# Side-chain substitutions in a minibinder against a TIGR02266 family protein

Our target is a bacterial protein of the TIGR02266 family, or possibly one domain of it. The site we are looking at combines a long N-terminal loop, rich in arginine and proline, with several β-strands and a short stretch of helix.

Here is the target: MSDGRPSRPLSDPHRRDPRRYRRRTVRVRVDYVSDTGAHRDTATTLGAGGVFVHTDRPLPRGTSLALRFRLPGGDRVHEIQGCVVWCRPASDAAAYAAGMGIRFTNPVAAAVLARDLRNLD

And here is the starting minibinder, 89 residues long: MIKVKLLKSLLDSVRKYLIKNEKDEITLTFKSKDGFILKIYYDFDEIEGKFEVIFTVIDPKGKAQAFETDIEFEESFINDVIVLLPYKQ

This is the structural model for those sequences.
């Protein structure tokens, strides 16, 4: 077995599940705090396992964050710990928006979010 | 006949196509004259910053095996798929 995620059989190969987590395109304002300060930016992809935040100044990979946000139409303030797992730097020629992918690291908070995401439409 | 190098070249071309065209996913389907079917599904996970690849091999009797990895173009992963195909027949 190689390092990283090795290949593995799927339990039902005729039923396609192309994603482990449901991800949604969103426009959600996110407050987030790291060792270096507090920020507010817009999340553009949100799932039960993480979020992509659009920013021209992404934080470095490995940065721990505390995030706060509400879902559209919801009253709950989600407070979730996460870690930056990759960055897309700002580029005028890029096909994708600049930002950072954040993996949630608190499974209890992530489970509450997952439940609320299932209740969106 | 599918060889490891040809499959890697195809996968690299598909990845470049998805990036150039801002597409998150694609499914490719190939059928051998012996009745084997290979399906390749690509998906870019924007949160993790990785492509995920699922190979599904369906033999002529309809039995399917599928493999998933978020490690693109690893030779061991490609070899897991190749041994299921009848490239010698």
């Amino acid at each position: 077995m190689s390092d990283g995620r090795p290949s593995r059989p799927l339990s039902d190969p005729h039923r396609r599940d192309p994603r482990r987590y449901r991800r949604r395109t969103v426009r959600v304002r996110v407050d987030y705090v790291s060792d270096t300060g507090a920020h507010r930016d817009t999340a553009t992809t949100l799932g039960a396992g993480g979020v992509f935040v659009h920013t021209d100044r992404p934080l470095p990979r490995g940065t721990s964050l505390a995030l706060r946000f509400r879902l559209p139409g919801g009253d709950r303030v989600h407070e979730i710990q996460g870690c930056v797992v990759w960055c897309r730097p700002a580029s005028d020629a890029a096909a994708y928006a600049a930002g950072m992918g954040i993996r949630f690291t608190n499974p209890v908070a992530a489970a509450v979010l997952a439940r609320d995401l299932r209740n969106l439409d | 006949m599918i060889k490891v190098k040809l499959l890697k070249s195809l996968l690299d071309s598909v990845r470049k196509y998805l990036i150039k065209n801002e597409k998150d996913e694609i499914t490719l389907t190939f059928k051998s004259k012996d009745g084997f079917i290979l399906k390749i599904y690509y998906d870019f996970d924007e949160i993790e910053g990785k492509f995920e690849v699922i190979f599904t091999v369906i033999d002529p009797k309809g039995k399917a095996q599928a493999f998933e990895t978020d490690i693109e173009f690893e030779e061991s992963f490609i070899n897991d798929v190749i041994v299921l195909l009848p490239y010698k027949q």

Every verdict on binding comes from a prediction, as does every structure; nothing here is measured. Each round makes substitutions in the incumbent, the best design so far. We begin with a design that cannot be placed on the target with confidence.

## Round 1: E22Q+E48G+E52A

This variant scores below the starting design. It removes acidic side chains from binder loop positions 22 and 48 and from strand 4. Less negative charge may suit an arginine-rich site poorly, but neither design has a reliable pose to check this against. We keep the start.

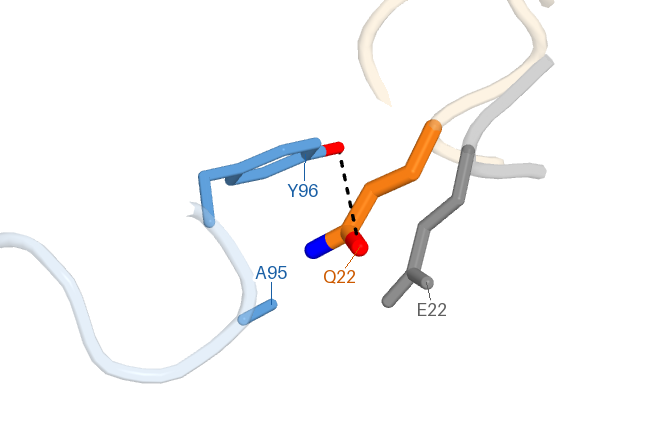
E22Q near target A95 and Y96, with the old binder laid onto the new pose, the old side chain gray, the new one orange and target residues blue. Throughout, dashed lines are the polar contacts of just the one model drawn; the description keeps to bonds found in a majority of the models.

## Round 2: F44W

The modelled interface improves. We now have a credible pose, in which W44, on binder strand 3, rests against target W86. The larger ring plausibly offers more packing surface than phenylalanine does. F44W is carried forward in the new incumbent.

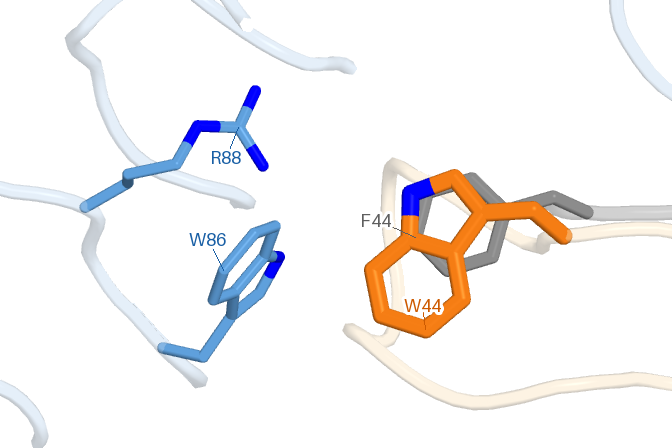
F44W with target W86 and R88.

## Round 3: I54T

I54T is predicted to be tolerated, with no gain. On strand 4, I54 only grazes target L10, and threonine makes no lasting contact. The pose shifts, bringing binder F36 against target R5 and P6, and binder F67 against target L10. The isoleucine seems to contribute little here, and the incumbent stays.

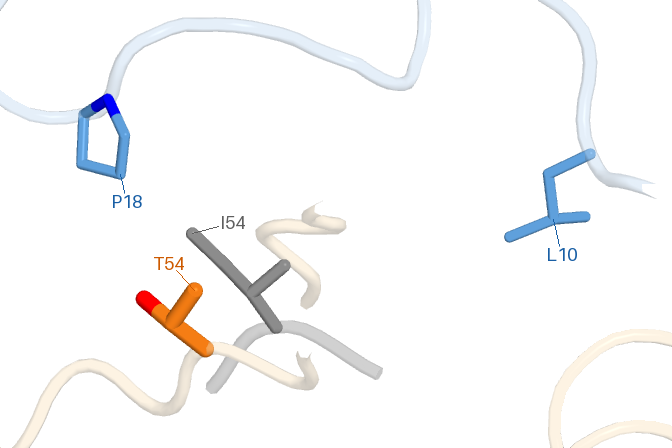
I54T with target L10 and P18.

## Round 4: D34N+W44L+E46L

Computed binding goes down, and the pose becomes uncertain. Binder loop residue D34 has no regular partner, whereas W44 lies against target W86. E46, in the loop after strand 3, hydrogen-bonds to target T45, packs against F52, makes a backbone hydrogen bond to W86 and pairs with R88. Either leucine could be responsible, and we keep none of these substitutions.

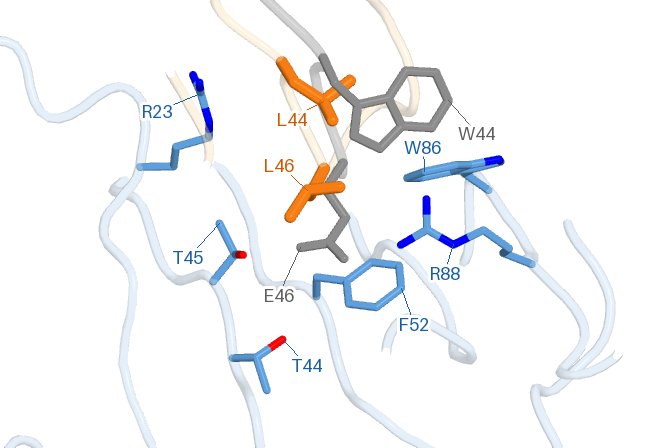
E46L+W44L with target R23, T45, F52, W86 and R88.

## Round 5: I47G+F67P+D80Q

This set is predicted to be severely damaging, and leaves no dependable pose. The incumbent's loop residue I47 nestles among target R23, T45, L46, G50 and V51, with a backbone hydrogen bond to W86. Binder F67 rests on target S7, which binder D80 just brushes. Glycine would empty the space I47 fills, and proline could distort strand 5, so we have more than one suspect.

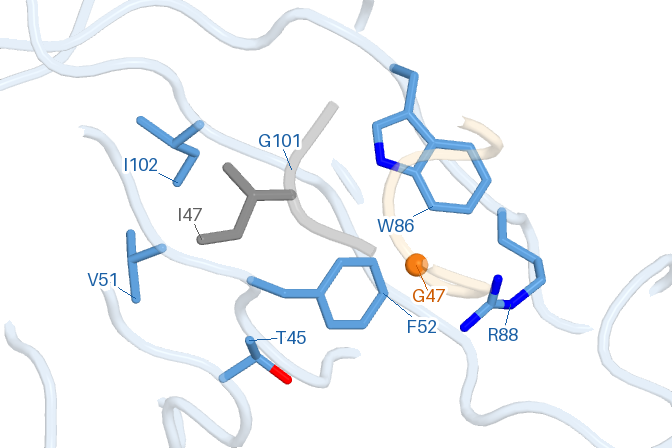
I47G among target T45, V51, F52 and W86, with the variant laid onto the earlier design's pose.

## Round 6: E25L+E52Q+E68Q

The result scores below the incumbent and cannot be placed reliably. Each of these strand glutamates pairs with target arginine: E25 with R19, E52 with R22 and R23, and E68 with R22, while also touching L10. Glutamine keeps roughly the shape but drops the charge, so the combined loss of electrostatic attraction is a reasonable explanation.

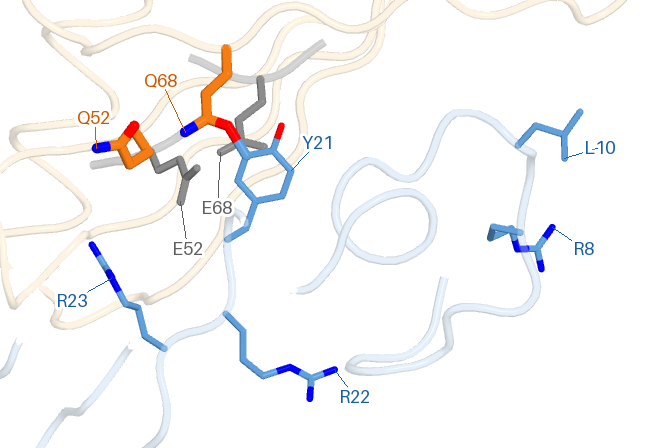
E68Q+E52Q with target R8, L10, R22 and R23.

## Round 7: W44L

On its own, W44L is computed to be unfavorable. It removes the ring that meets target W86, and confidence in the pose goes too. In this background, neither leucine nor the original phenylalanine seems able to stand in for tryptophan's broad surface. W44 stays.

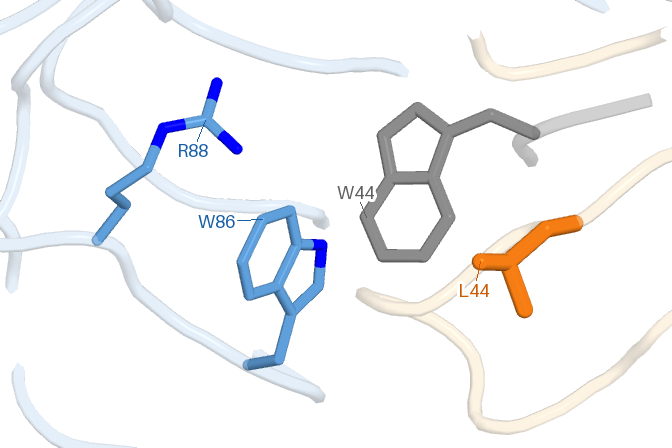
W44L beside target W86 and R88, with the variant laid onto the earlier design's pose.

## Round 8: Y42F+E46L+E52I

The modelled interface deteriorates, and no clear pose remains. Y42, on binder strand 3, makes no consistent target contact. The likelier cost is putting hydrocarbon where binder E46 meets target T45 and R88, and where binder E52 meets target R22 and R23.

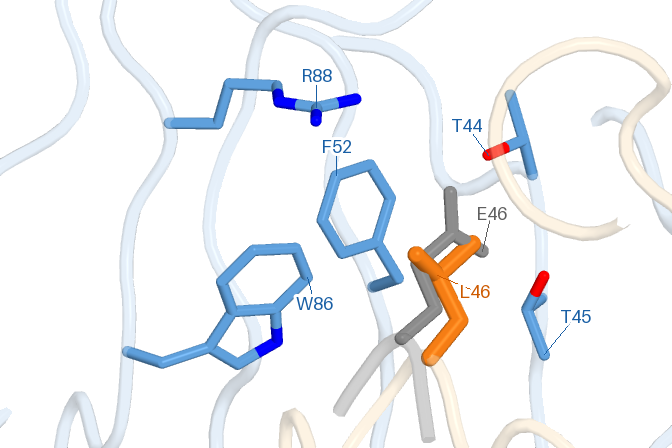
E46L with target T45, F52, W86 and R88.

## Round 9: F77M

F77M scores below the incumbent, with an uncertain placement. This binder loop phenylalanine only skims target S7, so its contacts do not explain why a flexible methionine fares worse.

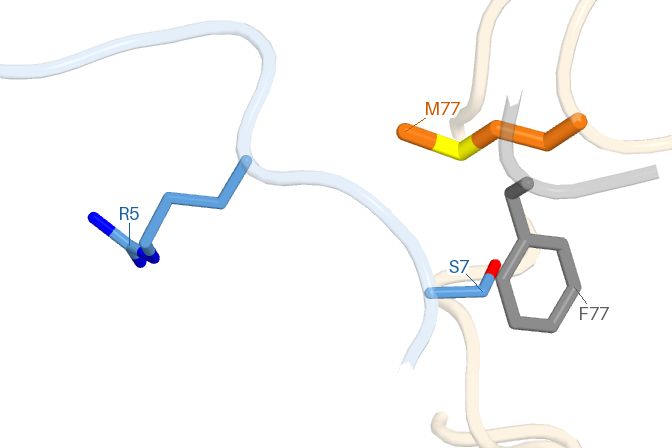
F77M near target R5 and S7.

## Round 10: E46L

Computed binding goes down sharply, and the pose is no longer reliable. Here the substitution is isolated. Leucine could still pack against target F52, but its side chain can neither hydrogen-bond to T45 nor pair with R88, which suggests that the polar end of glutamate matters. The contacts do not tell us why the drop is smaller in rounds 4 and 8.

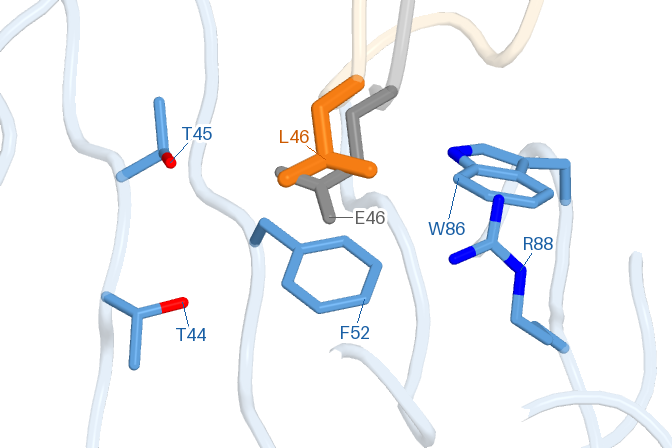
E46L beside target T44, T45, F52, W86 and R88.

## Round 11: D45E+E46A+E48D

Together these are computed to be strongly unfavorable, with no trustworthy pose. In the incumbent, D45 packs and forms a salt bridge with target R23, while E48 pairs with target R103. Swapping aspartate and glutamate preserves charge but alters reach. Alanine also strips the carboxylate from binder position 46, which might suffice to explain the result, so we cannot judge the swaps separately.

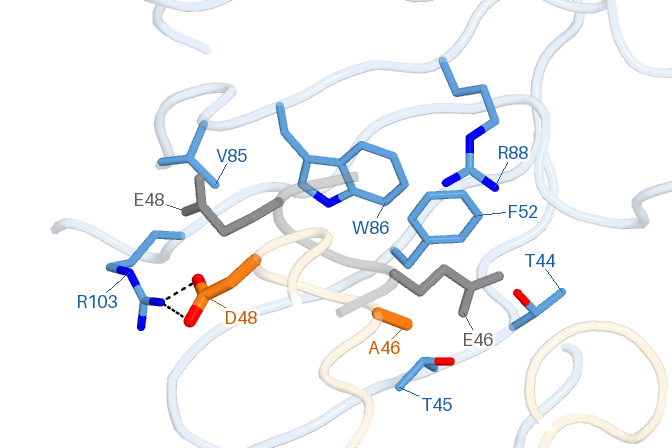
E46A+E48D with target T45, F52, W86, R88 and R103.

## Round 12: I47W+A66F+D70I

This variant scores far below the incumbent and has no settled placement. Tryptophan may be too large for the niche that binder I47 occupies by target G50 and V51. On strand 5, A66 shares a backbone hydrogen bond with target L10 and sits against L10 and P13, where phenylalanine could crowd the chains apart. Binder D70 has no persistent contact to lose.

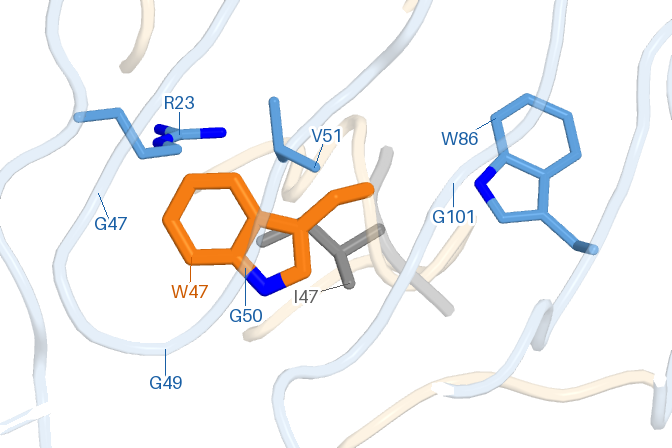
I47W among target R23, G50, V51 and W86.

## Round 13: I71A

Computed binding is essentially unchanged, although the pose moves. Neither isoleucine nor alanine at this strand 5 position keeps in contact with the target, which probably explains why trimming it costs so little. We retain the incumbent.

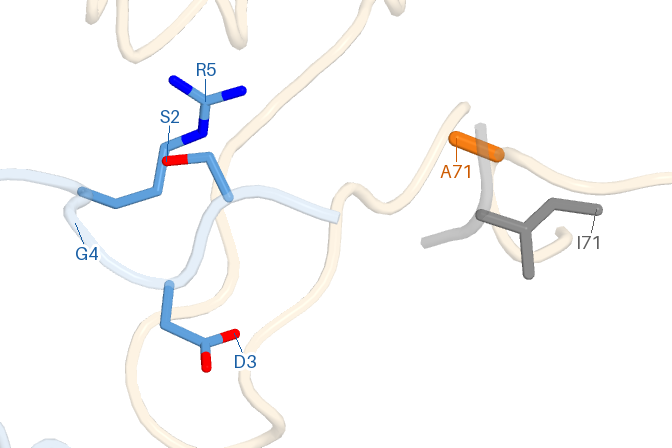
I71A near target S2, D3, G4 and R5.

## Round 14: K23M+E52D+A66G

The combination is predicted to be tolerated, but brings no advantage and is not kept. Binder loop position 23 brushes target Y96 as either lysine or methionine. The shorter D52 keeps the salt bridge to target R23 and loses R22. G66 gives up alanine's packing and backbone hydrogen bond, only grazing target R8, P9 and L10. Staying acidic at 52 and small at 66 may be enough here.

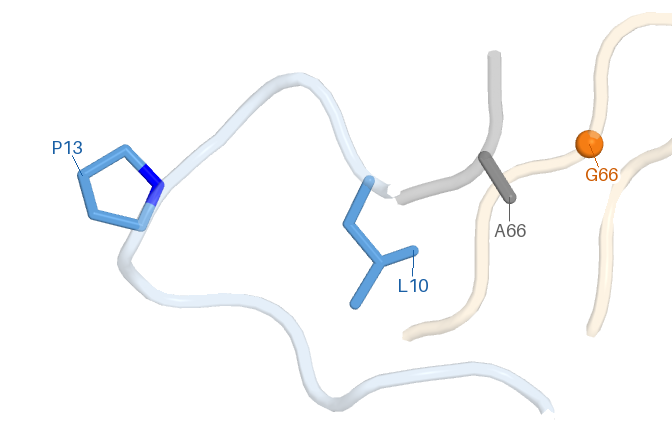
A66G with target L10 and P13.

## Round 15: Y41R+E68M+D80E

This one scores about level with the incumbent, which stays. Binder positions 41 and 80 lose their faint contacts with target R19 and S7. M68 exchanges glutamate's contacts with target L10 and R22 for packing against R16, P18 and Y21, plus a backbone hydrogen bond with R16. As the pose shifts, binder D24 loses its hydrogen bond to target Y96, and target R23 loses its salt bridge with binder D43 and its packing with D45. Gains and losses appear to cancel.

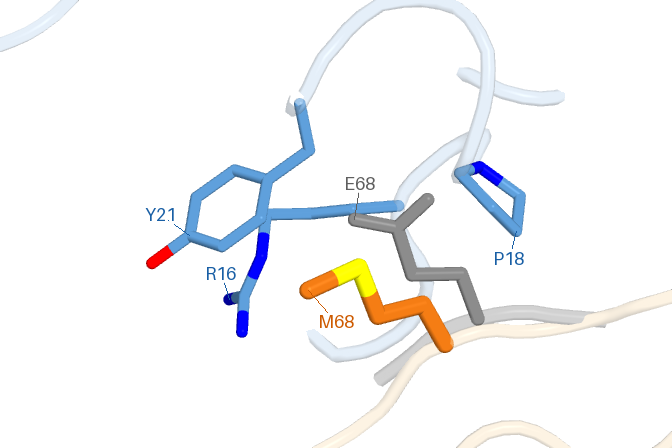
E68M with target R16, P18 and Y21, the old binder laid onto the new pose.

## Round 16: W44L+E46T+I47T

The modelled interface deteriorates badly, and the placement is unresolved. All these substitutions fall in the binder segment that meets target W86. Position 44 loses its ring, position 46 loses charge and reach toward target T45 and R88, and position 47 becomes smaller and more polar beside target V51. Their effects may well add up.

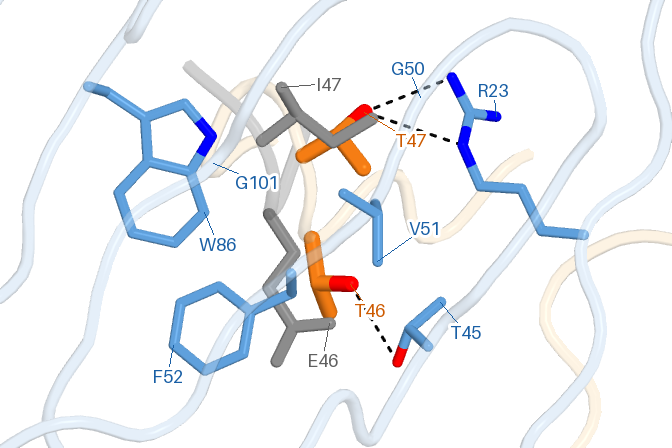
I47T+E46T with target R23, T45, V51, F52 and W86.

## Round 17: R15E+W44L+E72P

This variant scores far above the incumbent and replaces it, carrying all three substitutions forward. On binder helix 1, R15 has no stable partner, but E15 forms a salt bridge with target R88. L44 leaves target W86 and only brushes R23. On strand 5, P72 lightly touches target R5, where E72 has no regular contact.

The pose shifts too. Binder I19 now packs against target Y96, binder E68 against target R8, and binder T69 against target R5. Binder D24 loses its hydrogen bond to Y96, and E46 its salt bridge to R88.

Remember that W44L alone is computed to be unfavorable. The charge reversal may support an arrangement that no longer needs tryptophan, but nothing separates its contribution from the proline's.

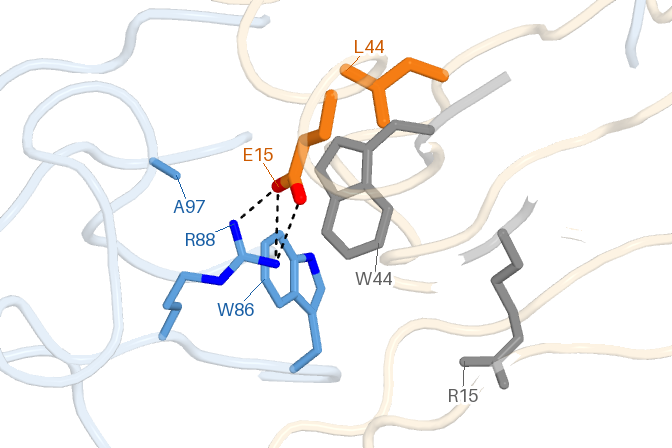
W44L+R15E with target W86, R88 and A97.

## Round 18: A64W+A66L+P86H

Against the new incumbent, computed binding goes down steeply, and no convincing pose survives. Binder A64 and A66 fit against target P13, with A66 also packing and pairing backbones with L10. Binder loop residue P86 lies on target P9. Larger side chains probably obstruct this close approach, though we cannot single one out.

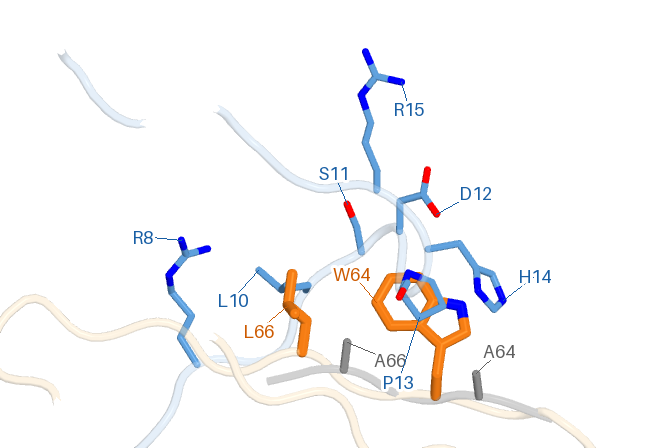
A66L+A64W along target R8, L10 and P13, with the variant laid onto the earlier design's pose.

## Round 19: A66D+I71D+L84Y

These substitutions are predicted to be highly damaging, and leave the pose in doubt. A66D puts a charge where alanine meets nonpolar target L10 and P13. Binder I71 only skims target R5. On strand 6, L84 packs against target G4 and makes backbone hydrogen bonds with R5 and S7, which a bulkier tyrosine might disturb. The causes remain entangled, and the incumbent stands.

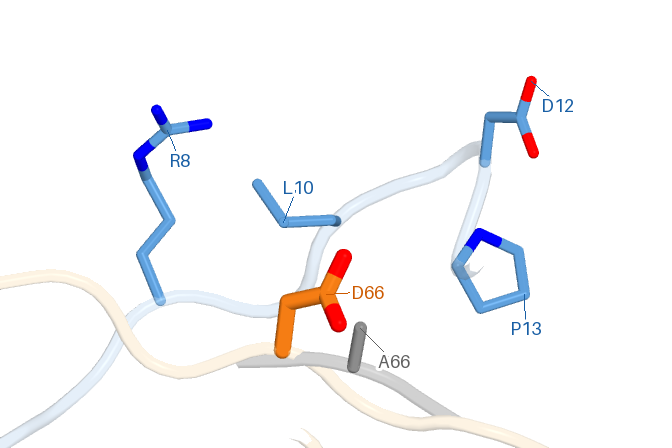
A66D near target R8, L10, D12 and P13, with the variant laid onto the earlier design's pose.

## The resulting design: R15E+F44L+E72P

The best design overall comes from round 17. It scores far above the start and has a confidently predicted interface, with position 44 having passed through tryptophan on its way to leucine.

Here is its sequence: MIKVKLLKSLLDSVEKYLIKNEKDEITLTFKSKDGFILKIYYDLDEIEGKFEVIFTVIDPKGKAQAFETDIPFEESFINDVIVLLPYKQ

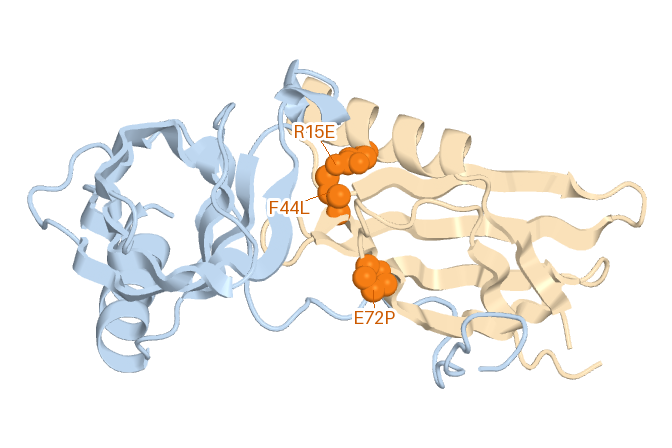
The whole final complex, with the target pale blue, the binder pale orange and side chains that differ from the start as orange spheres.

## What this target wants from a binder

First, the predictions favor a binder loop fitted against the target's strands. Glutamate at 46 reaches target T45 and F52, isoleucine at 47 fills the space by target G50 and V51, and both make backbone hydrogen bonds to W86. The evidence is most direct for E46; smaller, more polar and larger replacements for I47 all score far lower, but only ever appear alongside other substitutions.

Second, they favor acids facing the target's arginines. In the final model, binder E15 pairs with R88, D43 and D45 with R23, E48 with R103, E52 with R19, and E68 with R8 and R19. Individual pairings can be traded, but removing several acids together is consistently computed to be unfavorable.

Third, they favor close backbone pairing with the target's N-terminal loop, through binder A66 and E68 on strand 5 and I82 and L84 on strand 6. Position 66 appears to need a small residue, alanine or glycine.

Position 44 depends on context: tryptophan is predicted to be advantageous in the earlier background, while the final pose accommodates leucine and has binder F73 against target W86. What the predictions advise against is losing the carboxylate at 46, reshaping I47, stripping away negative charge, and adding bulk or charge where the binder runs close to target L10 and P13.